Scientist: The surface this minibinder covers is a helical patch of mixed hydrophobic and charged side chains on a PIN domain-containing protein from the TACK group.

The target is: MALRAILDTRFYFSYYSPESRKVADWSRELVHKAVRGELPLASSTVTIAELYATMGRRLGIEAVRMRIASMKASNIGLIPVTEDVASLAGRISLRAPSVPLADALIAATARIHSNGVVVTDDEHFGLIEGIKARWMAKV

The starting binder is: SEVKILVYYLLENVSDPEFKIELVDHALDPYEEAVLAGKVNLDKIYEKAVNKFSDGKLKKAAKKATKKGKKHVDKVLAQ

A model of the two together, with the target as the first chain:
């Protein structure tokens, strides 16, 4: 089944620590649909690195490892940074130099694997051609 | 350690979507709390996790699954 969206690392921050009941309900519903096989979702393996880098000091390595195991148990795929993803991300960076490399890698993953659909509220994705950012919306 | 082994056992051995949803939504919260606090009182952590299941059938299944998981923890630690 073709992927419906790539979940930006930003999604997991809200899923694990929701800002409101509305965000909690929305993010949990996305994950529930993935568990049921109703919504084919994935993240880039870059997200693994970012989760360790941002949460690892506060939560410890084992807690982050548990969150990654939970994500994988939720039927959310993991897409490696392949040569074609890396090449596209490089071209994205040349055309939008203000976009962080991690965002360019996630965007490239989405352009190749999810028809450009990314679940994020990060405005950097608005600078990238072929990206359809979704946040607090139906995916 | 013991909490980690139990969590990975549960995540790998639960296939029922409703049970898995409850597990990933909030039944893991007590396990994560214990890791953050450096606590290893597994029985108290187990009770808190089971009590987060919303349905009596799911609670019974969670108790059964955790009992099997604790036997698995004992087997791993005995190696």
């Amino acid at each position: 089944m073709a992927l419906r969206a790539i979940l930006d690392t930003r999604f997991y921050f809200s899923y694990y620590s929701p800002e409101s009941r509305k965000v909690a309900d929305w993010s949990r519903e996305l994950v529930h649909k993935a568990v049921r096989g109703e919504l084919p979702l994935a993240s880039s393996t870059v997200t693994i690195a970012e989760l360790y880098a941002t949460m690892g000091r506060r939560l410890g390595i084992e807690a982050v490892r548990m969150r990654i195991a939970s994500m994988k148990a939720s039927n959310i795929g993991l897409i490696p940074v392949t040569e074609d993803v890396a090449s596209l991300a490089g071209r994205i960076s040349l055309r939008a130099p203000s976009v962080p490399l991690a965002d360019a890698l996630i965007a490239a993953t989405a352009r190749i694997h999810s028809n450009g659909v990314v679940v994020t509220d990060d405005e950097h994705f608005g600078l990238i051609e072929g990206i359809k950012a979704r946040w607090m919306a139906k995916v | 350690s013991e909490v980690k082994i139990l969590v990975y056992y549960l995540l790998e051995n639960v296939s029922d979507p409703e049970f898995k949803i409850e597990l990933v939504d909030h039944a893991l919260d007590p396990y994560e709390e214990a890791v953050l606090a450096g606590k290893v009182n597994l029985d108290k952590i187990y009770e808190k996790a089971v009590n987060k299941f919303s349905d009596g059938k799911l609670k019974k299944a969670a108790k059964k699954a955790t009992k099997k998981g604790k036997k698995h923890v004992d087997k791993v630690l005995a190696q």

Colleague: The structures and binding effects here are all computed, and await confirmation by experiment.

Scientist: Binder Pro17 grazes target Val35, and binder Leu36 grazes target Arg58 and Leu59. Do Pro17→Trp and Leu36→Tyr give the target a stronger partner?

Colleague: No, a far weaker one is predicted, with no reliable bound arrangement. The larger rings may not fit, but neither edit can be blamed individually.

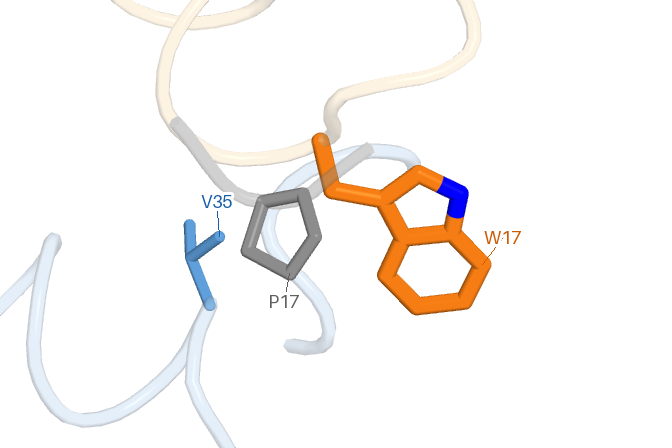
Pro17→Trp is shown near target Val35, with the old side chain gray, the new one orange and the target's residues blue. Dashes in these pictures mark polar contacts in a single prediction; the text goes by what most predictions agree on, which may be fewer bonds.

Scientist: Binder Tyr8 rests on target Arg65 and Ala69, while binder Asp25 hydrogen-bonds to target His32. True or false: with Tyr8→Leu and Asp25→Ile, binding falls off.

Colleague: True, predicted binding is far worse, and the binder's placement is uncertain. Isoleucine cannot make that hydrogen bond, which may contribute.

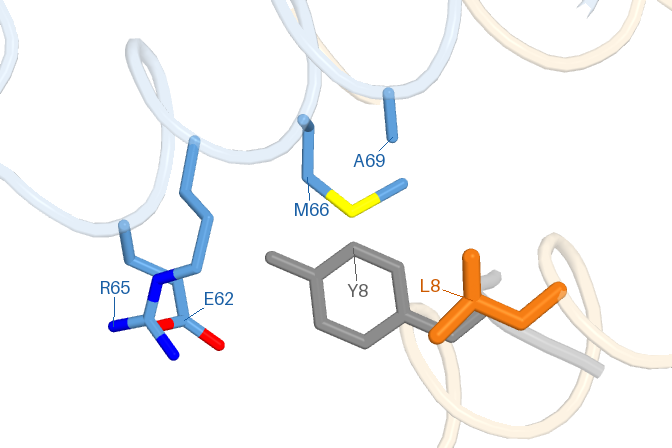
Tyr8→Leu is shown with target Glu62, Arg65, Met66 and Ala69.

Scientist: Binder Lys20 touches target Val35 and hydrogen-bonds to target Ala73's backbone. Is the Lys20→Arg candidate a poorer binder?

Colleague: No, it is modelled as far better and becomes the running best. Arg20 only brushes target Ala73, and the binder shifts: its Val3, Pro17 and Glu18 engage target Met66, Val35 and His32 respectively, while its Lys4 loses a salt bridge to target Glu62. The gain probably comes from this repositioning.

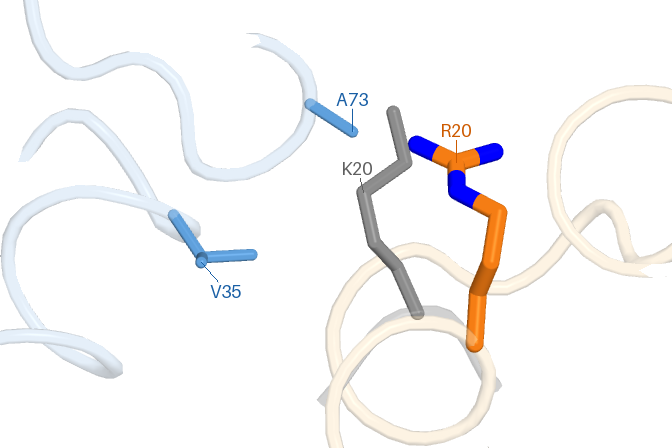
Lys20→Arg is shown with target Val35 and Ala73.

Scientist: Binder Glu12 and Pro30, in the first and second helices, make no lasting target contact. Do Glu12→Lys and Pro30→Ala make a stronger partner than the running best?

Colleague: Yes, by prediction, and both are kept. Neither new residue engages the target, though binder Ile21 moves onto target Ser70. Replacing proline may steady the helix, but the edits' effects aren't separated.

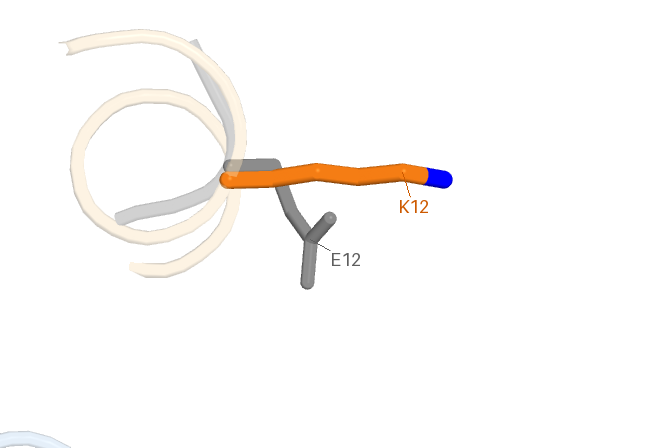
Glu12→Lys is shown with no target residue close enough to draw.

Scientist: Binder Lys4 touches target Glu62 and lies near the similarly positive target Arg65. True or false: Lys4→Glu weakens binding.

Colleague: False; it is expected to bind just as well, and the running best stands. Glu4 forms a salt bridge with target Arg65 and touches target Met66, without evident benefit.

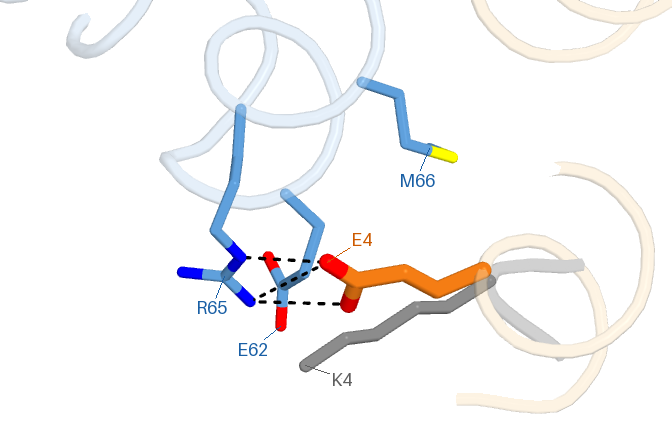
Lys4→Glu is shown with target Glu62, Arg65 and Met66.

Scientist: Binder Tyr46, in the third helix, has no stable target contact. Is a candidate combining Lys4→Glu with Tyr46→Met a poorer binder?

Colleague: No, it is predicted to be better, and both carry forward. Glu4 again pairs with target Arg65, though near the negative target Glu62, and Met46 stays off the interface. Since Lys4→Glu alone changes little, Tyr46→Met seems to matter, alone or in combination. The contacts don't show why.

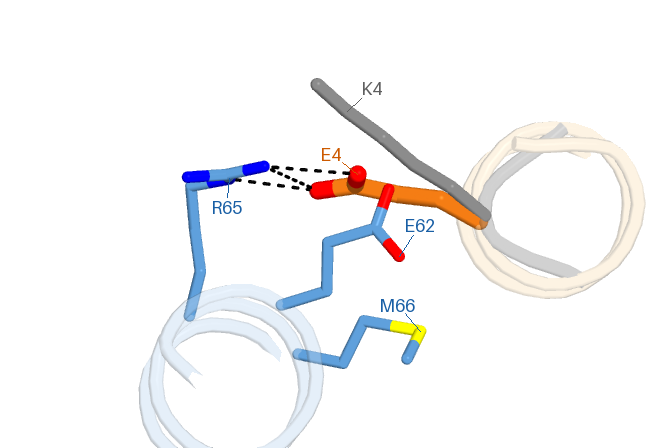
Lys4→Glu is shown beside target Glu62, Arg65 and Met66.

Scientist: Binder Arg20 brushes target Ala73, while binder Tyr31 hydrogen-bonds to target Glu62 and lies against target Ala63 and Met66. Do Arg20→Gln and Tyr31→Phe make a stronger partner?

Colleague: No, an equivalent one in the model, so neither is kept. Gln20 still brushes the target and Phe31 keeps the packing, suggesting that neither arginine itself nor the tyrosine hydroxyl is essential.

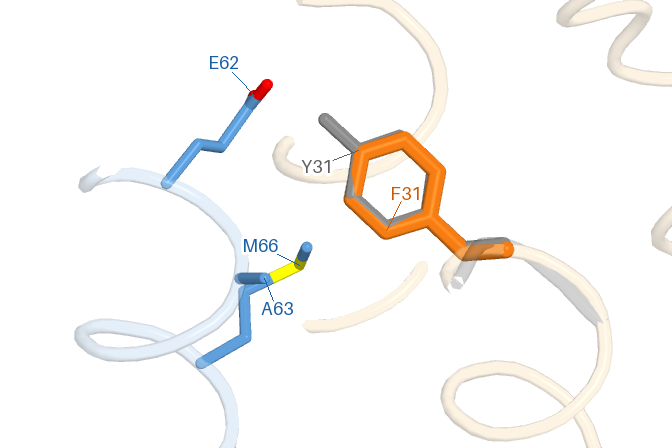
Tyr31→Phe is shown with target Glu62, Ala63 and Met66.

Scientist: Binder Lys68, in the fourth helix, makes no lasting target contact. True or false: with Lys68→Glu, the binder falls behind the running best.

Colleague: False; computed binding is about the same, and the edit is dropped. Glu68 also stays off the interface, which probably explains why reversing the charge matters little.

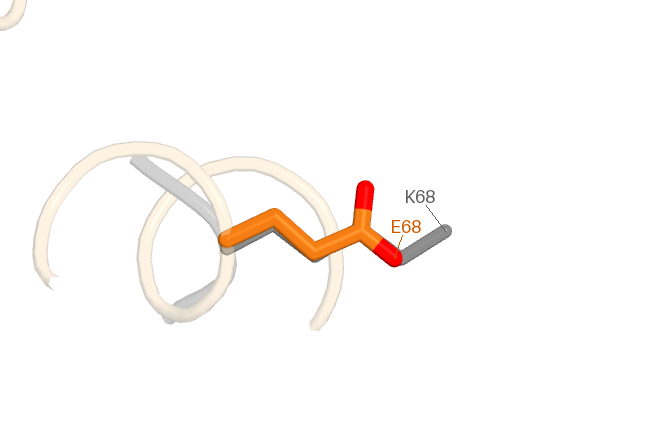
Lys68→Glu is shown with no target residue near enough to draw.

Scientist: Binder Leu28, in the second helix, sits against target Met66 and Arg67. Is the Leu28→Phe candidate a poorer binder?

Colleague: Yes, far poorer by prediction. Phe28 keeps those contacts and reaches target Ser70, but binder Asp25 loses its hydrogen bond to that serine, and binder Ile21 leaves target Ser74. The ring is probably too bulky here.

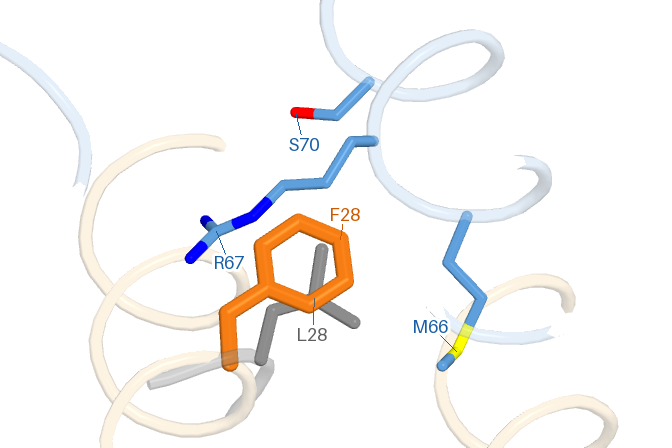
Leu28→Phe is shown with target Met66, Arg67 and Ser70.

Scientist: Next to that leucine, binder Asp29 forms a salt bridge with target Arg67. Do Leu28→Ile and Asp29→Glu give the target a stronger partner?

Colleague: No, an equivalent one is predicted, so the running best stays. Ile28 retains leucine's contacts, plausibly because it is the same size. Glu29 hardly touches target Arg67, so that bridge may be dispensable.

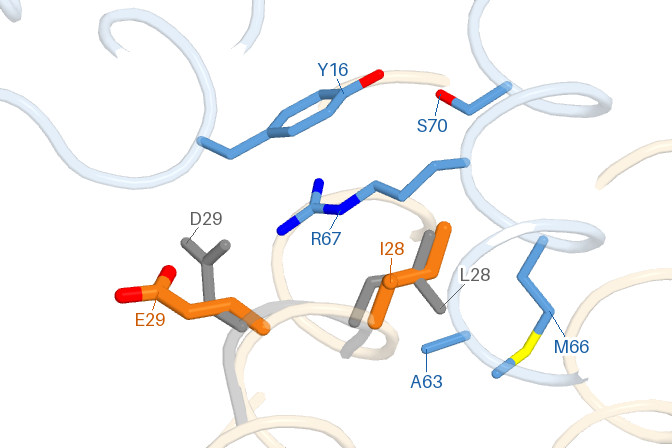
Leu28→Ile and Asp29→Glu are shown with target Tyr16, Ala63, Met66, Arg67 and Ser70.

Scientist: Binder Ser1 hydrogen-bonds to target Glu62, while binder Glu32 touches target Leu59 and pairs with target Arg67. True or false: Ser1→Lys with Glu32→Tyr weakens binding.

Colleague: True, modelled binding is far worse. Lys1 loses its hold, and Tyr32 still touches the leucine but has no salt bridge. Removing an acid from beside target Arg67 is a plausible cause, though either edit could be responsible.

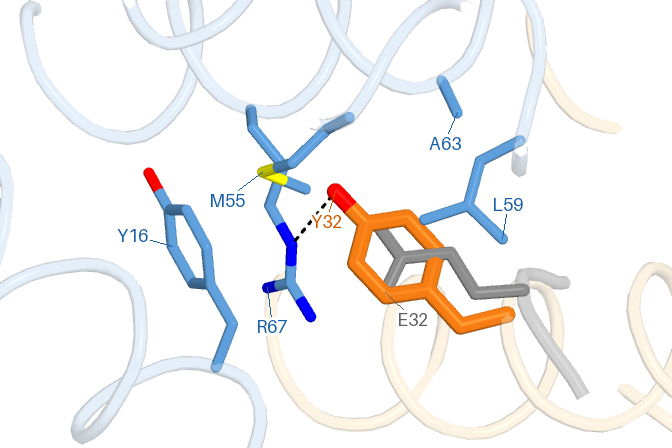
Glu32→Tyr is shown with target Tyr16, Met55, Leu59, Ala63 and Arg67.

Scientist: Binder Glu4 engages target Arg65 and Met66, and binder Tyr8 rests on target Ala69. Is the candidate with Glu4→Tyr and Tyr8→Glu poorer?

Colleague: No, it is computed to be equivalent and isn't adopted. Tyr4 lies against target Glu62, Arg65 and Met66, while Glu8 loses contact. The new packing may offset the losses.

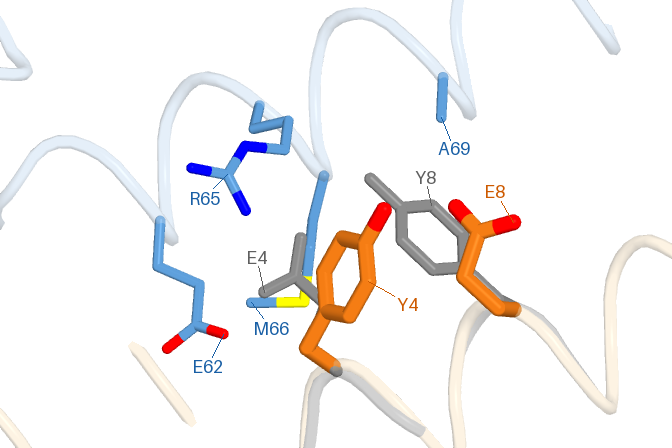
Glu4→Tyr and Tyr8→Glu are shown with target Glu62, Arg65, Met66 and Ala69.

Scientist: Binder Tyr8 and Leu11 both touch target Ala69. Do Tyr8→Phe and Leu11→Ile make a stronger partner?

Colleague: No, a comparable one is expected, and neither carries forward. Both new residues touch that alanine, so similar hydrophobic side chains seem to serve equally well.

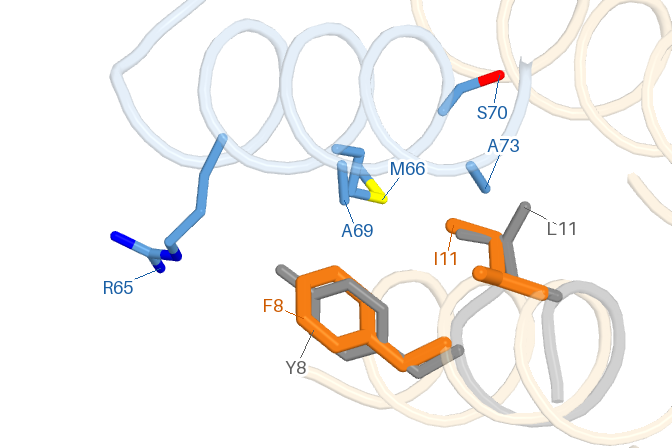
Leu11→Ile and Tyr8→Phe are shown with target Arg65, Met66, Ala69, Ser70 and Ala73.

Scientist: Binder Pro17 rests on target Val35, while binder Lys48, in the third helix, has no stable contact. True or false: Pro17→Gly with Lys48→Glu binds less well.

Colleague: False; predicted binding is similar, and the running best stands. Gly17 only grazes the valine and Glu48 stays off the interface, so proline's contact probably contributes little.

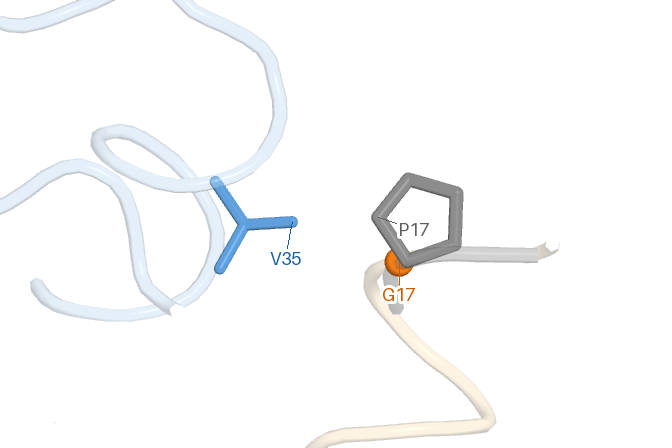
Pro17→Gly is shown with target Val35.

Scientist: Binder Tyr31 engages target Glu62, Ala63 and Met66, while binder Lys39, in a loop, makes no lasting contact. Is the candidate with Tyr31→His and Lys39→Glu poorer?

Colleague: No, it is modelled as equivalent and isn't kept. His31 loses the hydrogen bond but stays against target Ala63 and Met66, again suggesting that a ring's packing suffices.

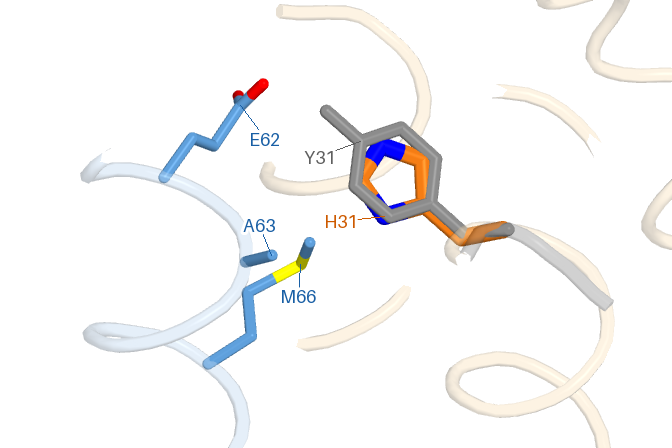
Tyr31→His is shown with target Glu62, Ala63 and Met66.

Scientist: Binder Val3, in the first helix, touches target Met66. Does Val3→Phe give the target a stronger partner?

Colleague: No, an equivalent one by prediction, so valine stays. Phe3 touches the same methionine, and its extra bulk apparently adds little.

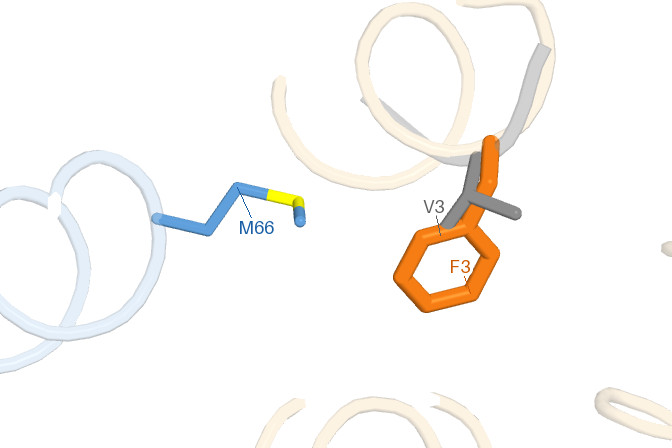
Val3→Phe is shown with target Met66.

Scientist: Which design is best overall?

Colleague: The one carrying Lys4→Glu, Glu12→Lys, Lys20→Arg, Pro30→Ala and Tyr46→Met, which is predicted to bind far better than the starting design.

Its sequence is: SEVEILVYYLLKNVSDPEFRIELVDHALDAYEEAVLAGKVNLDKIMEKAVNKFSDGKLKKAAKKATKKGKKHVDKVLAQ

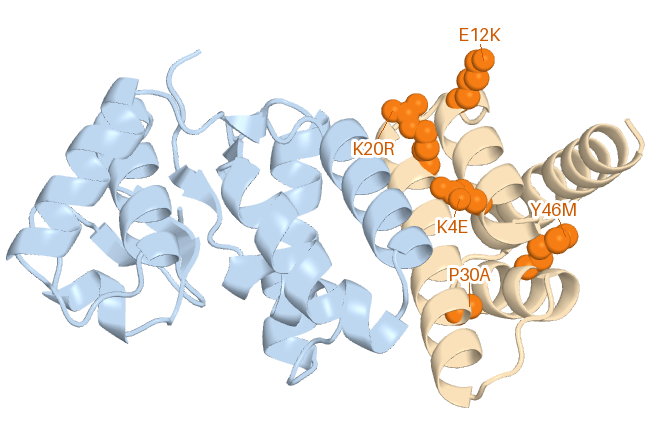
The final complex shows the target in pale blue and the binder in pale orange, with side chains that differ from the start as orange spheres.

Scientist: What does this target want from a binder?

Colleague: The predictions favor hydrophobic packing flanked by acids. Binder Val3, Val7, Leu28 and Tyr31 surround target Met66, binder Tyr8 and Leu11 cover target Ala69, and binder Val35 and Leu36 cover target Leu59. Binder Asp25, Asp29 and Glu32 form salt bridges with target Arg67, while binder Glu4, Glu18 and Glu22 pair with target Arg65, Arg36 and Arg28 respectively.

On the binder, they favor leucine or isoleucine at position 28 and arginine over lysine at 20, where glutamine also seems acceptable. Several rings suit position 31. They argue against phenylalanine at 28 and, less certainly because those edits come in pairs, against large aromatics at 17 and 36 or hydrophobic replacements for the acids at 25 and 32.